Substitutions in a nanobody against the ribonuclease VapC

The starting design is a 114-residue nanobody (VHH), modelled against a mostly helical surface of the bacterial ribonuclease VapC. It meets the target with all three CDR loops and part of its framework.

Target sequence: MILDTNALSAFVDGDVAVGDILRRESRAALPVIVLGEFRYGIAMSRHRSDYEGWLERHLPAFDILTVTEDTAVVYAALRVALKKAAQPIPANDAWIAALALEHRLPVLSRDEHFDVVRGVRRRGW

Starting design: QVQLVETGGGLVQPGGSLRLSCTASGFDFSGVNMTWYRQAPGKQRELVAVITFLESRTNYTDSVRGRFTISRDNTKNMVYLQMNSLKPEDTAVYYCNVQFSRSWGQGTQVTVSS

Here is the predicted structure of the unmutated complex.
């Protein structure tokens, strides 16, 4: 199960539905793009150090997915397909979708942008 | 190693109350979200309540919202579950845990029956 940024934020904030979904999963994965977005989102928070402490304690439980040359091949193909279909999505969502296709993992997200990407399985909550 | 000891379960009539306690050790208690789960006979374990490390915000599954209250004491490394207006459907073994922990305590049995 790949978490996008809204799923990670909900998990950190104690969302019961996200917590229950992840408890049932054998693997939880975080794209490095999601970590970047999350750290950006907390950077100006008065609670920044508390959130960074949470990450330090919990990151070892996640598989961190990095972007590689293999990811770039998948990304280019899906971006061309979306352009031809006139269904562009934000670049960071496209990178997350490429990792989902590459690793054959579903995406835990409330963002319907993933629904237009052929072969990506999205789980809401 | 995470260690969790649940106490305070028992037999109670419908509409009654119980307070569960959880003693936790082997991790930085104040820096993690703490949870209560329950498992009824023949069912999967389900998440009941969460209390966050930041500002002790609480979240509940719909079936217990308004009847159960999770709380924590970081000075004693304890988590509590106050259960009010108990119903027969609340009958289960109750467990506390930390997110992503693979270690479970023995739990504490709650039985709601007339």
């Amino acid at each position: 199960m790949i978490l996008d940024t809204n799923a990670l934020s909900a998990f950190v904030d104690g969302d019961v539905a996200v917590g229950d979904i992840l408890r049932r999963e054998s693997r939880a994965a975080l794209p490095v793009i999601v970590l970047g977005e999350f750290r950006y989102g907390i950077a100006m928070s008065r609670h920044r150090s508390d959130y960074e402490g949470w990450l330090e304690r919990h990151l070892p439980a996640f598989d961190i997915l990095t972007v590689t040359e293999d990811t770039a091949v998948v990304y280019a193909a899906l971006r061309v397909a979306l352009k031809k279909a006139a269904q562009p999505i934000p670049a960071n969502d496209a990178w997350i979708a490429a990792l989902a296709l590459e690793h054959r993992l579903p995406v835990l997200s409330r963002d319907e942008h993933f629904d237009v990407v052929r072969g990506v399985r999205r789980r809401g909550w | 190693q995470v260690q969790l000891v649940e106490t305070g379960g028992g037999l109670v009539q419908p509409g009654g109350s119980l307070r569960l306690s959880c003693t936790a050790s082997g991790f930085d208690f104040s820096g993690v979200n703490m949870t209560w789960y329950r498992q009824a006979p023949g069912k999967q374990r389900e998440l009941v309540a969460v209390i966050t490390f930041l500002e002790s915000r609480t979240n509940y599954t719909d079936s217990v919202r308004g009847r159960f209250t999770i709380s924590r004491d970081n000075t004693k490394n304890m988590v509590y579950l106050q259960m009010n207006s108990l119903k027969p459907e609340d009958t289960a073994v109750y467990y506390c845990n930390v997110q992503f922990s693979r270690s479970w305590g023995q739990g504490t049995q709650v039985t709601v029956s007339s």

Residues are numbered sequentially along each chain, without an antibody numbering scheme. All structures, and all verdicts on whether binding rises, falls or holds, are computed rather than measured.

In CDR1, binder D28 and G31 engage target R57, binder V32 rests on target H58, and binder N33 hydrogen-bonds to the backbone of target V12. In CDR2, binder F53, L54 and E55 cover target R46, H47, D50, Y51 and W54, while binder V50, T52, R57 and N59 gather around target D13 and G14. In CDR3, binder Q99 and F100 meet target F11, and framework residues lie along the target from V16 to R24. Each mutant is built on the current lead, the best design so far, and compared with it. Substitutions always refer to the binder.

1. What does G31D/L54N do to affinity for the target? Result: It sharply reduces predicted affinity. In the current lead, the backbone of binder G31 hydrogen-bonds to target R57, and binder L54 lies against target H47, D50 and Y51. Polar asparagine may replace that packing poorly, but the mutant has no reliable pose, and the substitutions cannot be judged separately.

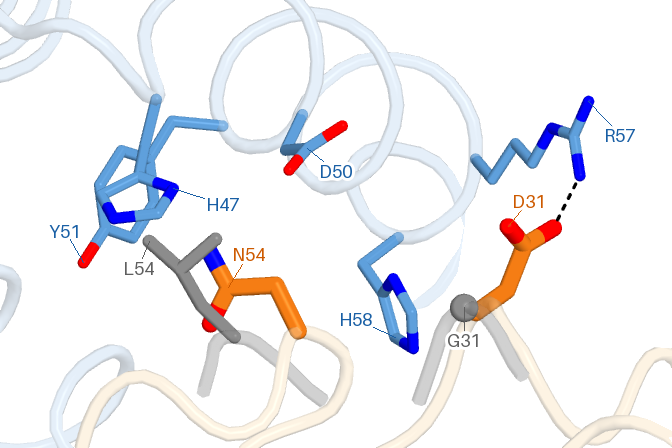
G31D/L54N, with old side chains in gray, new ones in orange, and target H47, D50, Y51, R57 and H58 in blue. The close-ups each come from a single predicted structure, whose polar contacts are dashed; only those that persist from model to model count as bonds in the text.

2. Suppose G31Q/L54F/N59Y is introduced. What happens to binding? Result: Predicted binding decreases greatly. Besides changing the same positions, this mutant replaces binder N59, which hydrogen-bonds to the backbone of target D13 and G14. Every new side chain is larger, so crowding is possible, though the modelled complex is too uncertain to show it.

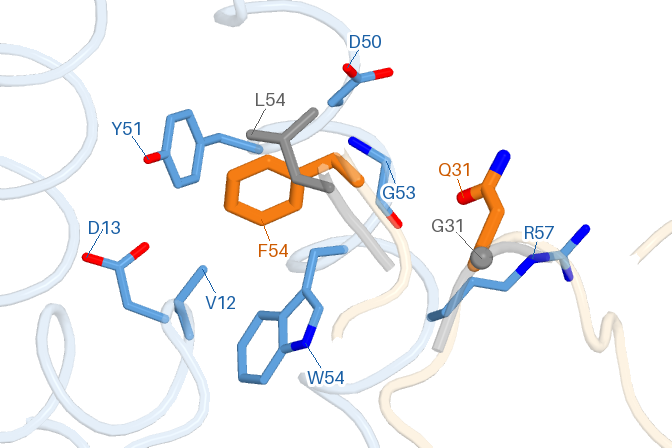
L54F and G31Q with target residues including D50, Y51, W54 and R57.

3. Is V50H/F53R/F100P an upgrade? Result: No, it is predicted to be a large downgrade. Binder V50 normally touches target G14, binder F53 covers target D50 and W54, and binder F100 sits among target F11, L22, A28, A61 and F62. The mutant cannot be placed with confidence. Polar groups at packing positions could be responsible, as could proline's restriction of the backbone.

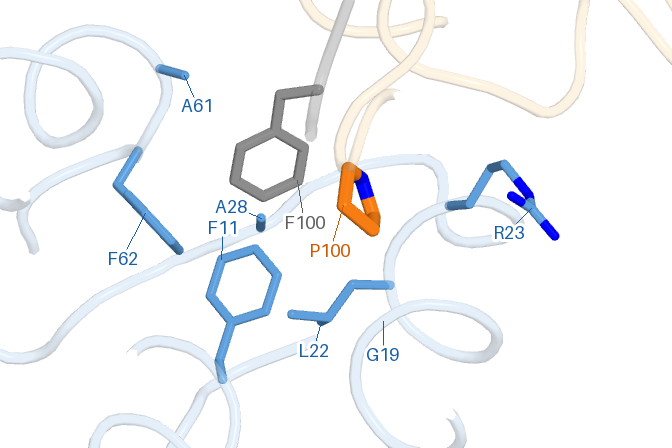
F100P with target residues including F11, L22, A28, A61 and F62.

4. How does V32Y/F53L compare with the current lead? Result: It is predicted to underperform by a wide margin. Tyrosine adds bulk where binder V32 meets target H58, and leucine removes the aromatic ring beside target W54. Losing that ring may matter, but there is no dependable pose to explain the result.

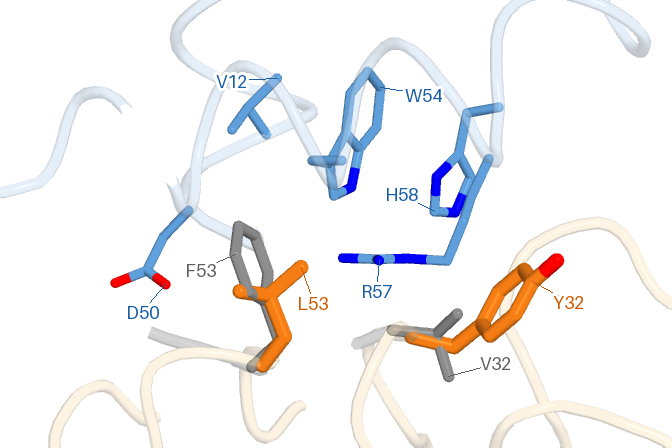
F53L and V32Y with target V12, D50, W54, R57 and H58.

5. Would the nanobody bind better or worse after L54R? Result: Much worse, according to the prediction. This substitution alone leaves the binder without a credible placement. Although target D50 is acidic, the surface it forms with H47 and Y51 seems to suit a compact nonpolar side chain better than a long, positively charged one.

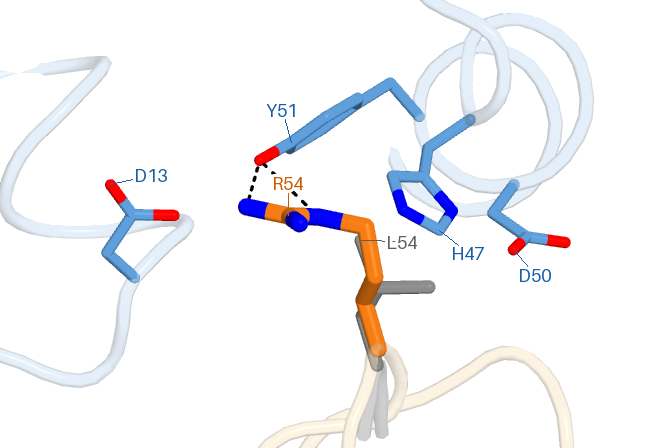
L54R with target D13, H47, D50 and Y51.

6. What does G31D/F53Y/L54V do to affinity? Result: It reduces predicted affinity. The mutant adds an acid near target R57, puts a hydroxyl on the ring facing target W54, and shortens the side chain facing target Y51. Its pose is uncertain, so contacts cannot show which substitution is responsible.

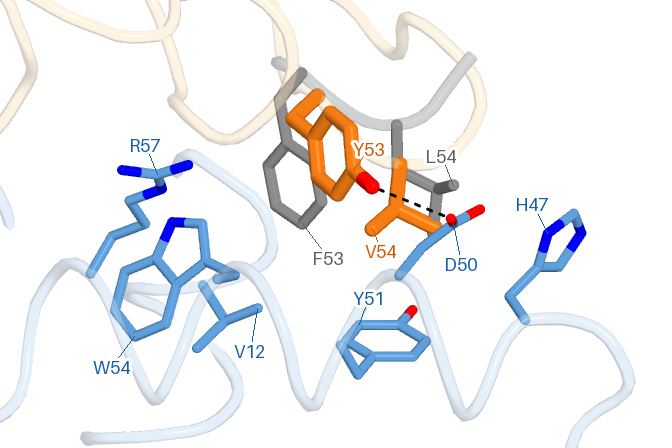
F53Y and L54V with target residues including H47, D50, Y51 and W54.

7. If V32W/S101G is introduced, what happens to binding? Result: Predicted binding increases, and this mutant becomes the current lead. Where valine touches only target H58, binder W32 lies against both target R57 and H58, although binder D28 loses its salt bridge to target R57. Binder position 101 has no steady target contact before or after. A broad indole ring plausibly suits the flat groups of arginine and histidine, but added flexibility from glycine may also contribute.

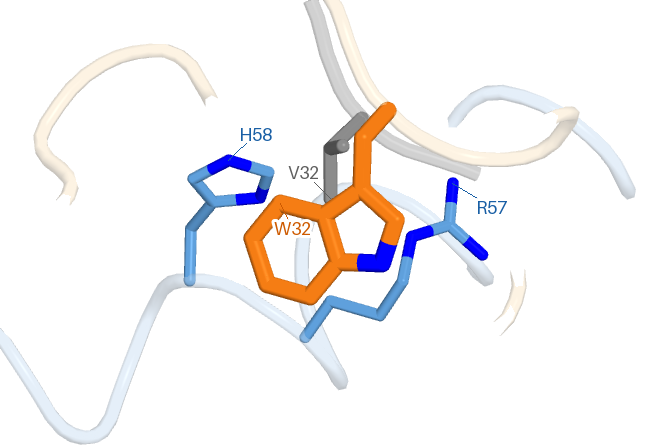
V32W with target R57 and H58.

8. Is G31K/N33I an upgrade? Result: No, the prediction is a severe downgrade. Lysine adds a long side chain near target R57, and isoleucine cannot reproduce the hydrogen bond from the binder's N33 side chain to the backbone of target V12. That loss is a plausible cause, though the mutant yields no trustworthy pose.

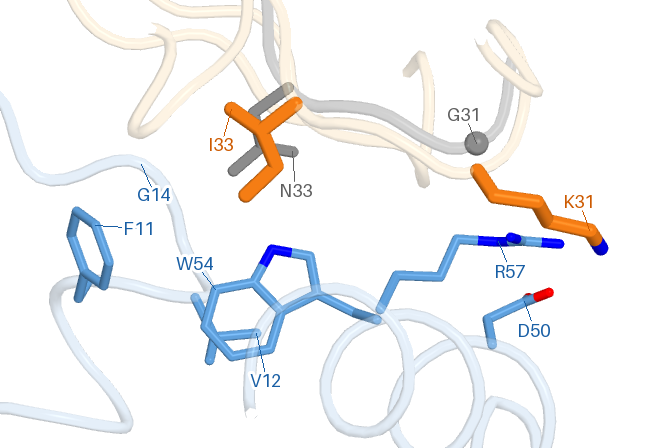
N33I and G31K with target residues including F11, V12, W54 and R57.

9. How does W32T fare against the current lead? Result: It is expected to underperform badly. Threonine only grazes target H58 and gives up tryptophan's packing against target R57. Binder D28 regains its salt bridge to that arginine, while binder F100 loses touch with target L22. As a lone substitution, this supports the inference that the large ring at binder position 32 is worth more than the salt bridge.

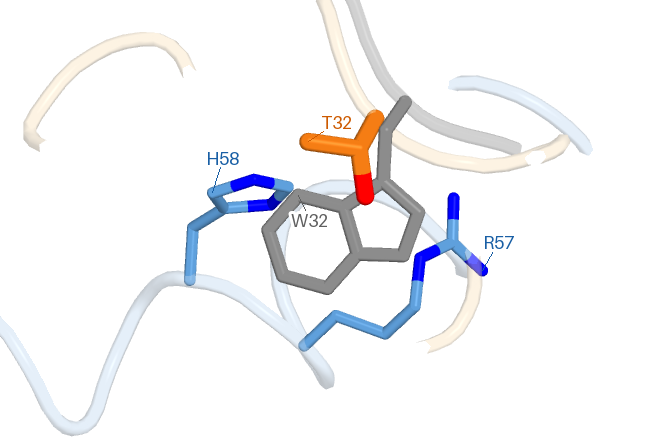
W32T with target R57 and H58.

10. Would binding be better or worse after W32V/F100G? Result: Worse, by the computed comparison. Binder V32 reaches target R57 but not H58. Binder G100 merely brushes target F11 and leaves target L22, A61 and F62 behind. Both substitutions remove packing surface, so this mutant cannot assign the cost to either.

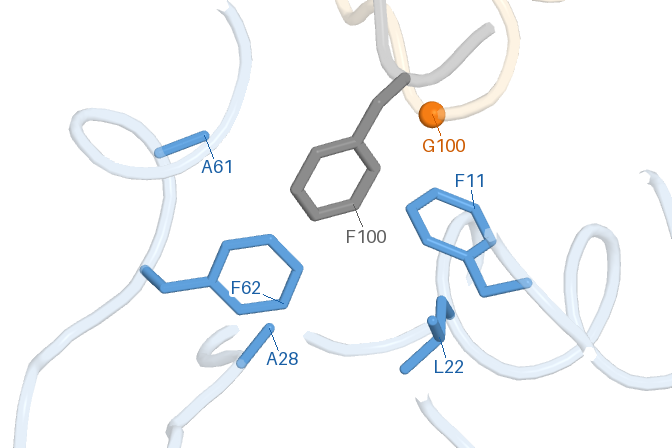
F100G with target F11, L22, A28, A61 and F62.

11. What does G31K alone do to affinity? Result: It raises predicted affinity, and K31 joins W32 and G101 in the current lead. Binder K31 keeps the backbone hydrogen bond to target R57 and also lies against that residue, while binder R45 gains a backbone hydrogen bond to target R24. Lysine and arginine are both positive, so the benefit may come from lysine's hydrocarbon stem. This also points to N33I as the likely problem in mutant 8.

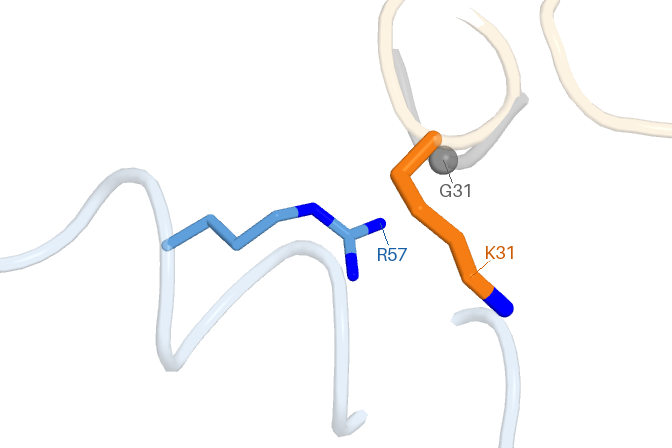
G31K with target R57.

12. Suppose N33L/E55D is introduced. What happens to binding? Result: Modelled binding falls steeply. Binder L33 loses the hydrogen bond to the backbone of target V12 and only skims the nearby surface. Binder E55 hydrogen-bonds to target H47, whereas the shorter D55 has no stable contact. Similar size at one position and equal charge at the other apparently fail to preserve the polar contacts, and either loss could explain the drop.

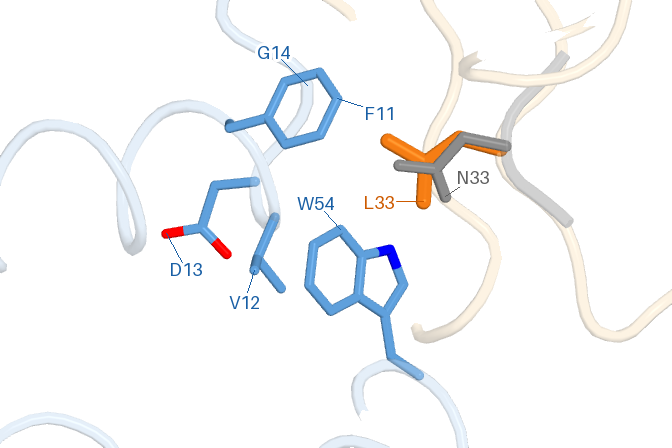
N33L with target F11, V12, D13, G14 and W54.

13. Is L54W/E55A an upgrade? Result: No, it is a large predicted downgrade. Binder W54 keeps leucine's partners and also reaches target V12, but binder A55 loses the hydrogen bond to target H47. Farther away, binder R45 loses its bond to target R24, and binder W104 its contact with target R23. The bulky ring may shift the binder, or the missing glutamate may dominate.

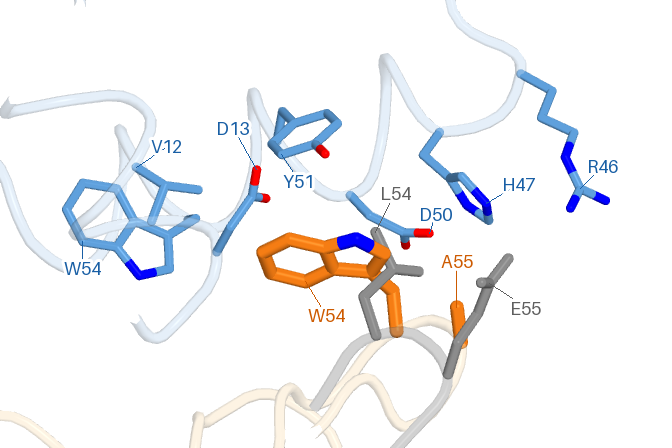
L54W/E55A with target residues including V12, R46, H47, D50 and Y51.

14. How does L54T/F100T compare with the current lead? Result: It is predicted to fall far short. Binder T54 retains only target D50, and binder T100 only target F11. In the framework, binder Y37 gains a hydrogen bond to target R23, but binder R45 and L47 lose contacts with target R24, G19 and D20. These distant changes suggest that the nanobody sits less snugly overall.

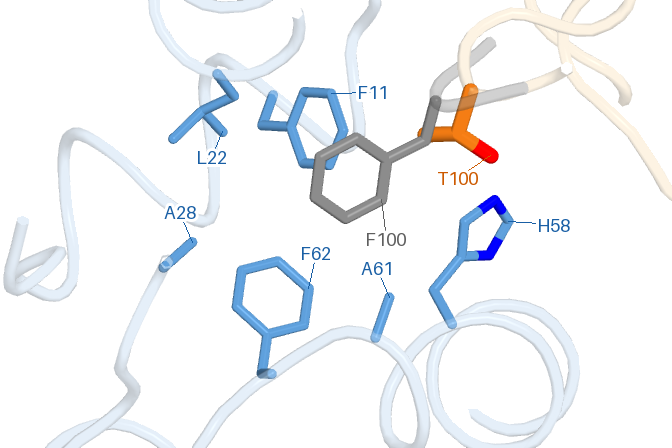
F100T with target residues including F11, L22, A61 and F62.

15. Would the nanobody bind better or worse after N33G/F53H/F100L? Result: Far worse, in the prediction. Binder G33 loses the bond to target V12. Binder H53 stays on target W54 but exchanges packing against target D50 for a hydrogen bond to target R57. Binder L100 keeps only target F11 and F62, and binder Q99 releases target F11. The outcome fits an important role for binder N33 without isolating it.

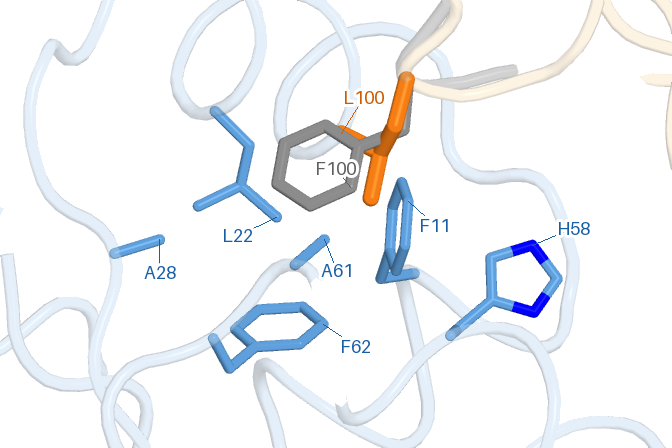
F100L with target residues including F11, L22, A61 and F62.

16. What does L54I/N59V/Q99V do to affinity? Result: It lowers predicted affinity. Binder I54 keeps leucine's partners. Binder V59 touches target G14 and V16, and binder V99 touches target F11, but the hydrogen bonds to the backbone of target D13, G14 and F11 disappear. Nonpolar contact probably compensates poorly for leaving those backbone groups without partners.

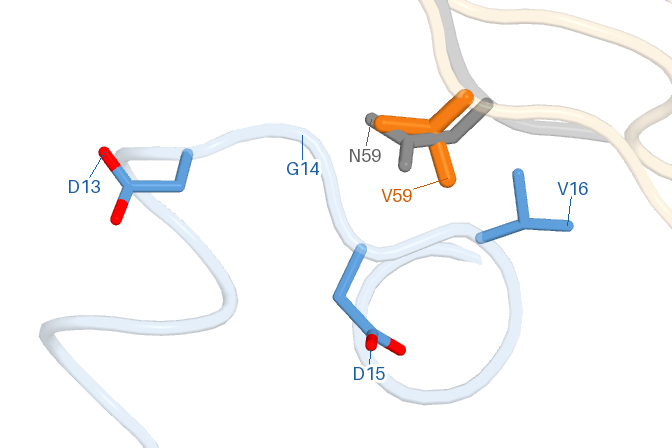
N59V with target D13, G14, D15 and V16.

17. If L54V/S56G/F100G is introduced, what happens to binding? Result: Predicted binding increases, and the mutant becomes the current lead. Binder V54 still fits against target H47, D50 and Y51, while neither new glycine contacts the target steadily. New hydrogen bonds join binder R57 to target Y51 and binder Q99 to target W54. The loops may settle more easily with smaller residues, but the contacts do not fully explain a gain despite the loss of phenylalanine's packing. L54V and F100G also appear in losing mutants, so no single substitution earns the credit.

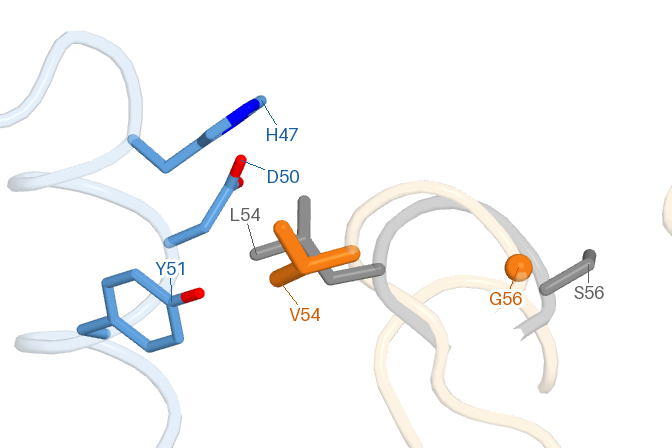
L54V and S56G with target H47, D50 and Y51.

The best design overall is mutant 17, which carries G31K/V32W/L54V/S56G/F100G/S101G. It is predicted to bind far better than the starting design, and its interface is modelled with confidence.

Final design: QVQLVETGGGLVQPGGSLRLSCTASGFDFSKWNMTWYRQAPGKQRELVAVITFVEGRTNYTDSVRGRFTISRDNTKNMVYLQMNSLKPEDTAVYYCNVQGGRSWGQGTQVTVSS

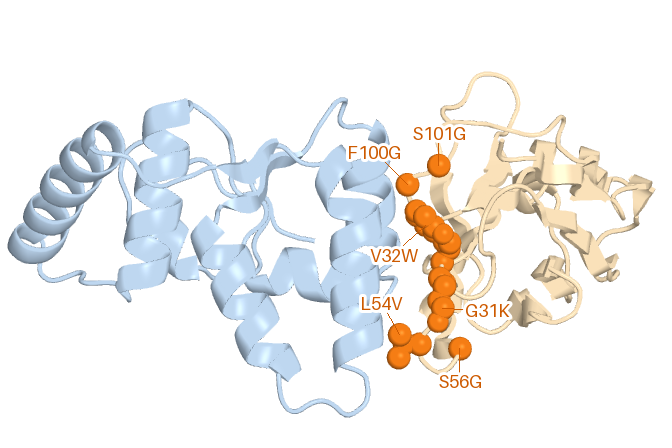
The whole final complex, with the target in pale blue, the binder in pale orange, and side chains that differ from the start as orange spheres.

What does this target want from a binder? In CDR1, the predictions favor tryptophan at binder position 32 against target R57 and H58, with lysine beside it at 31. In CDR2, they favor keeping binder F53 against target D50 and W54, and a compact aliphatic residue, valine or leucine, at binder position 54. Glycines at binder positions 56, 100 and 101 are favored in combination with other substitutions, so filling the hydrophobic patch around target L22 and F62 appears optional.

The favored designs also keep amide side chains at binder N33, N59 and Q99, which bond to the target backbone from F11 to G14. Binder E55 pairs with target R46 and H47, and binder R57 with target D13 and Y51. Framework Y37, Q44, R45, L47 and W104 hold the target stretch from V16 to R24, though these positions and binder R57 are never varied.

The clearest things to avoid are arginine at binder position 54 and threonine at 32, each predicted to be very costly on its own. With less certainty, because the substitutions come in groups, the predictions also disfavor removing the binder's backbone-binding amides, replacing its F53 or shortening its E55.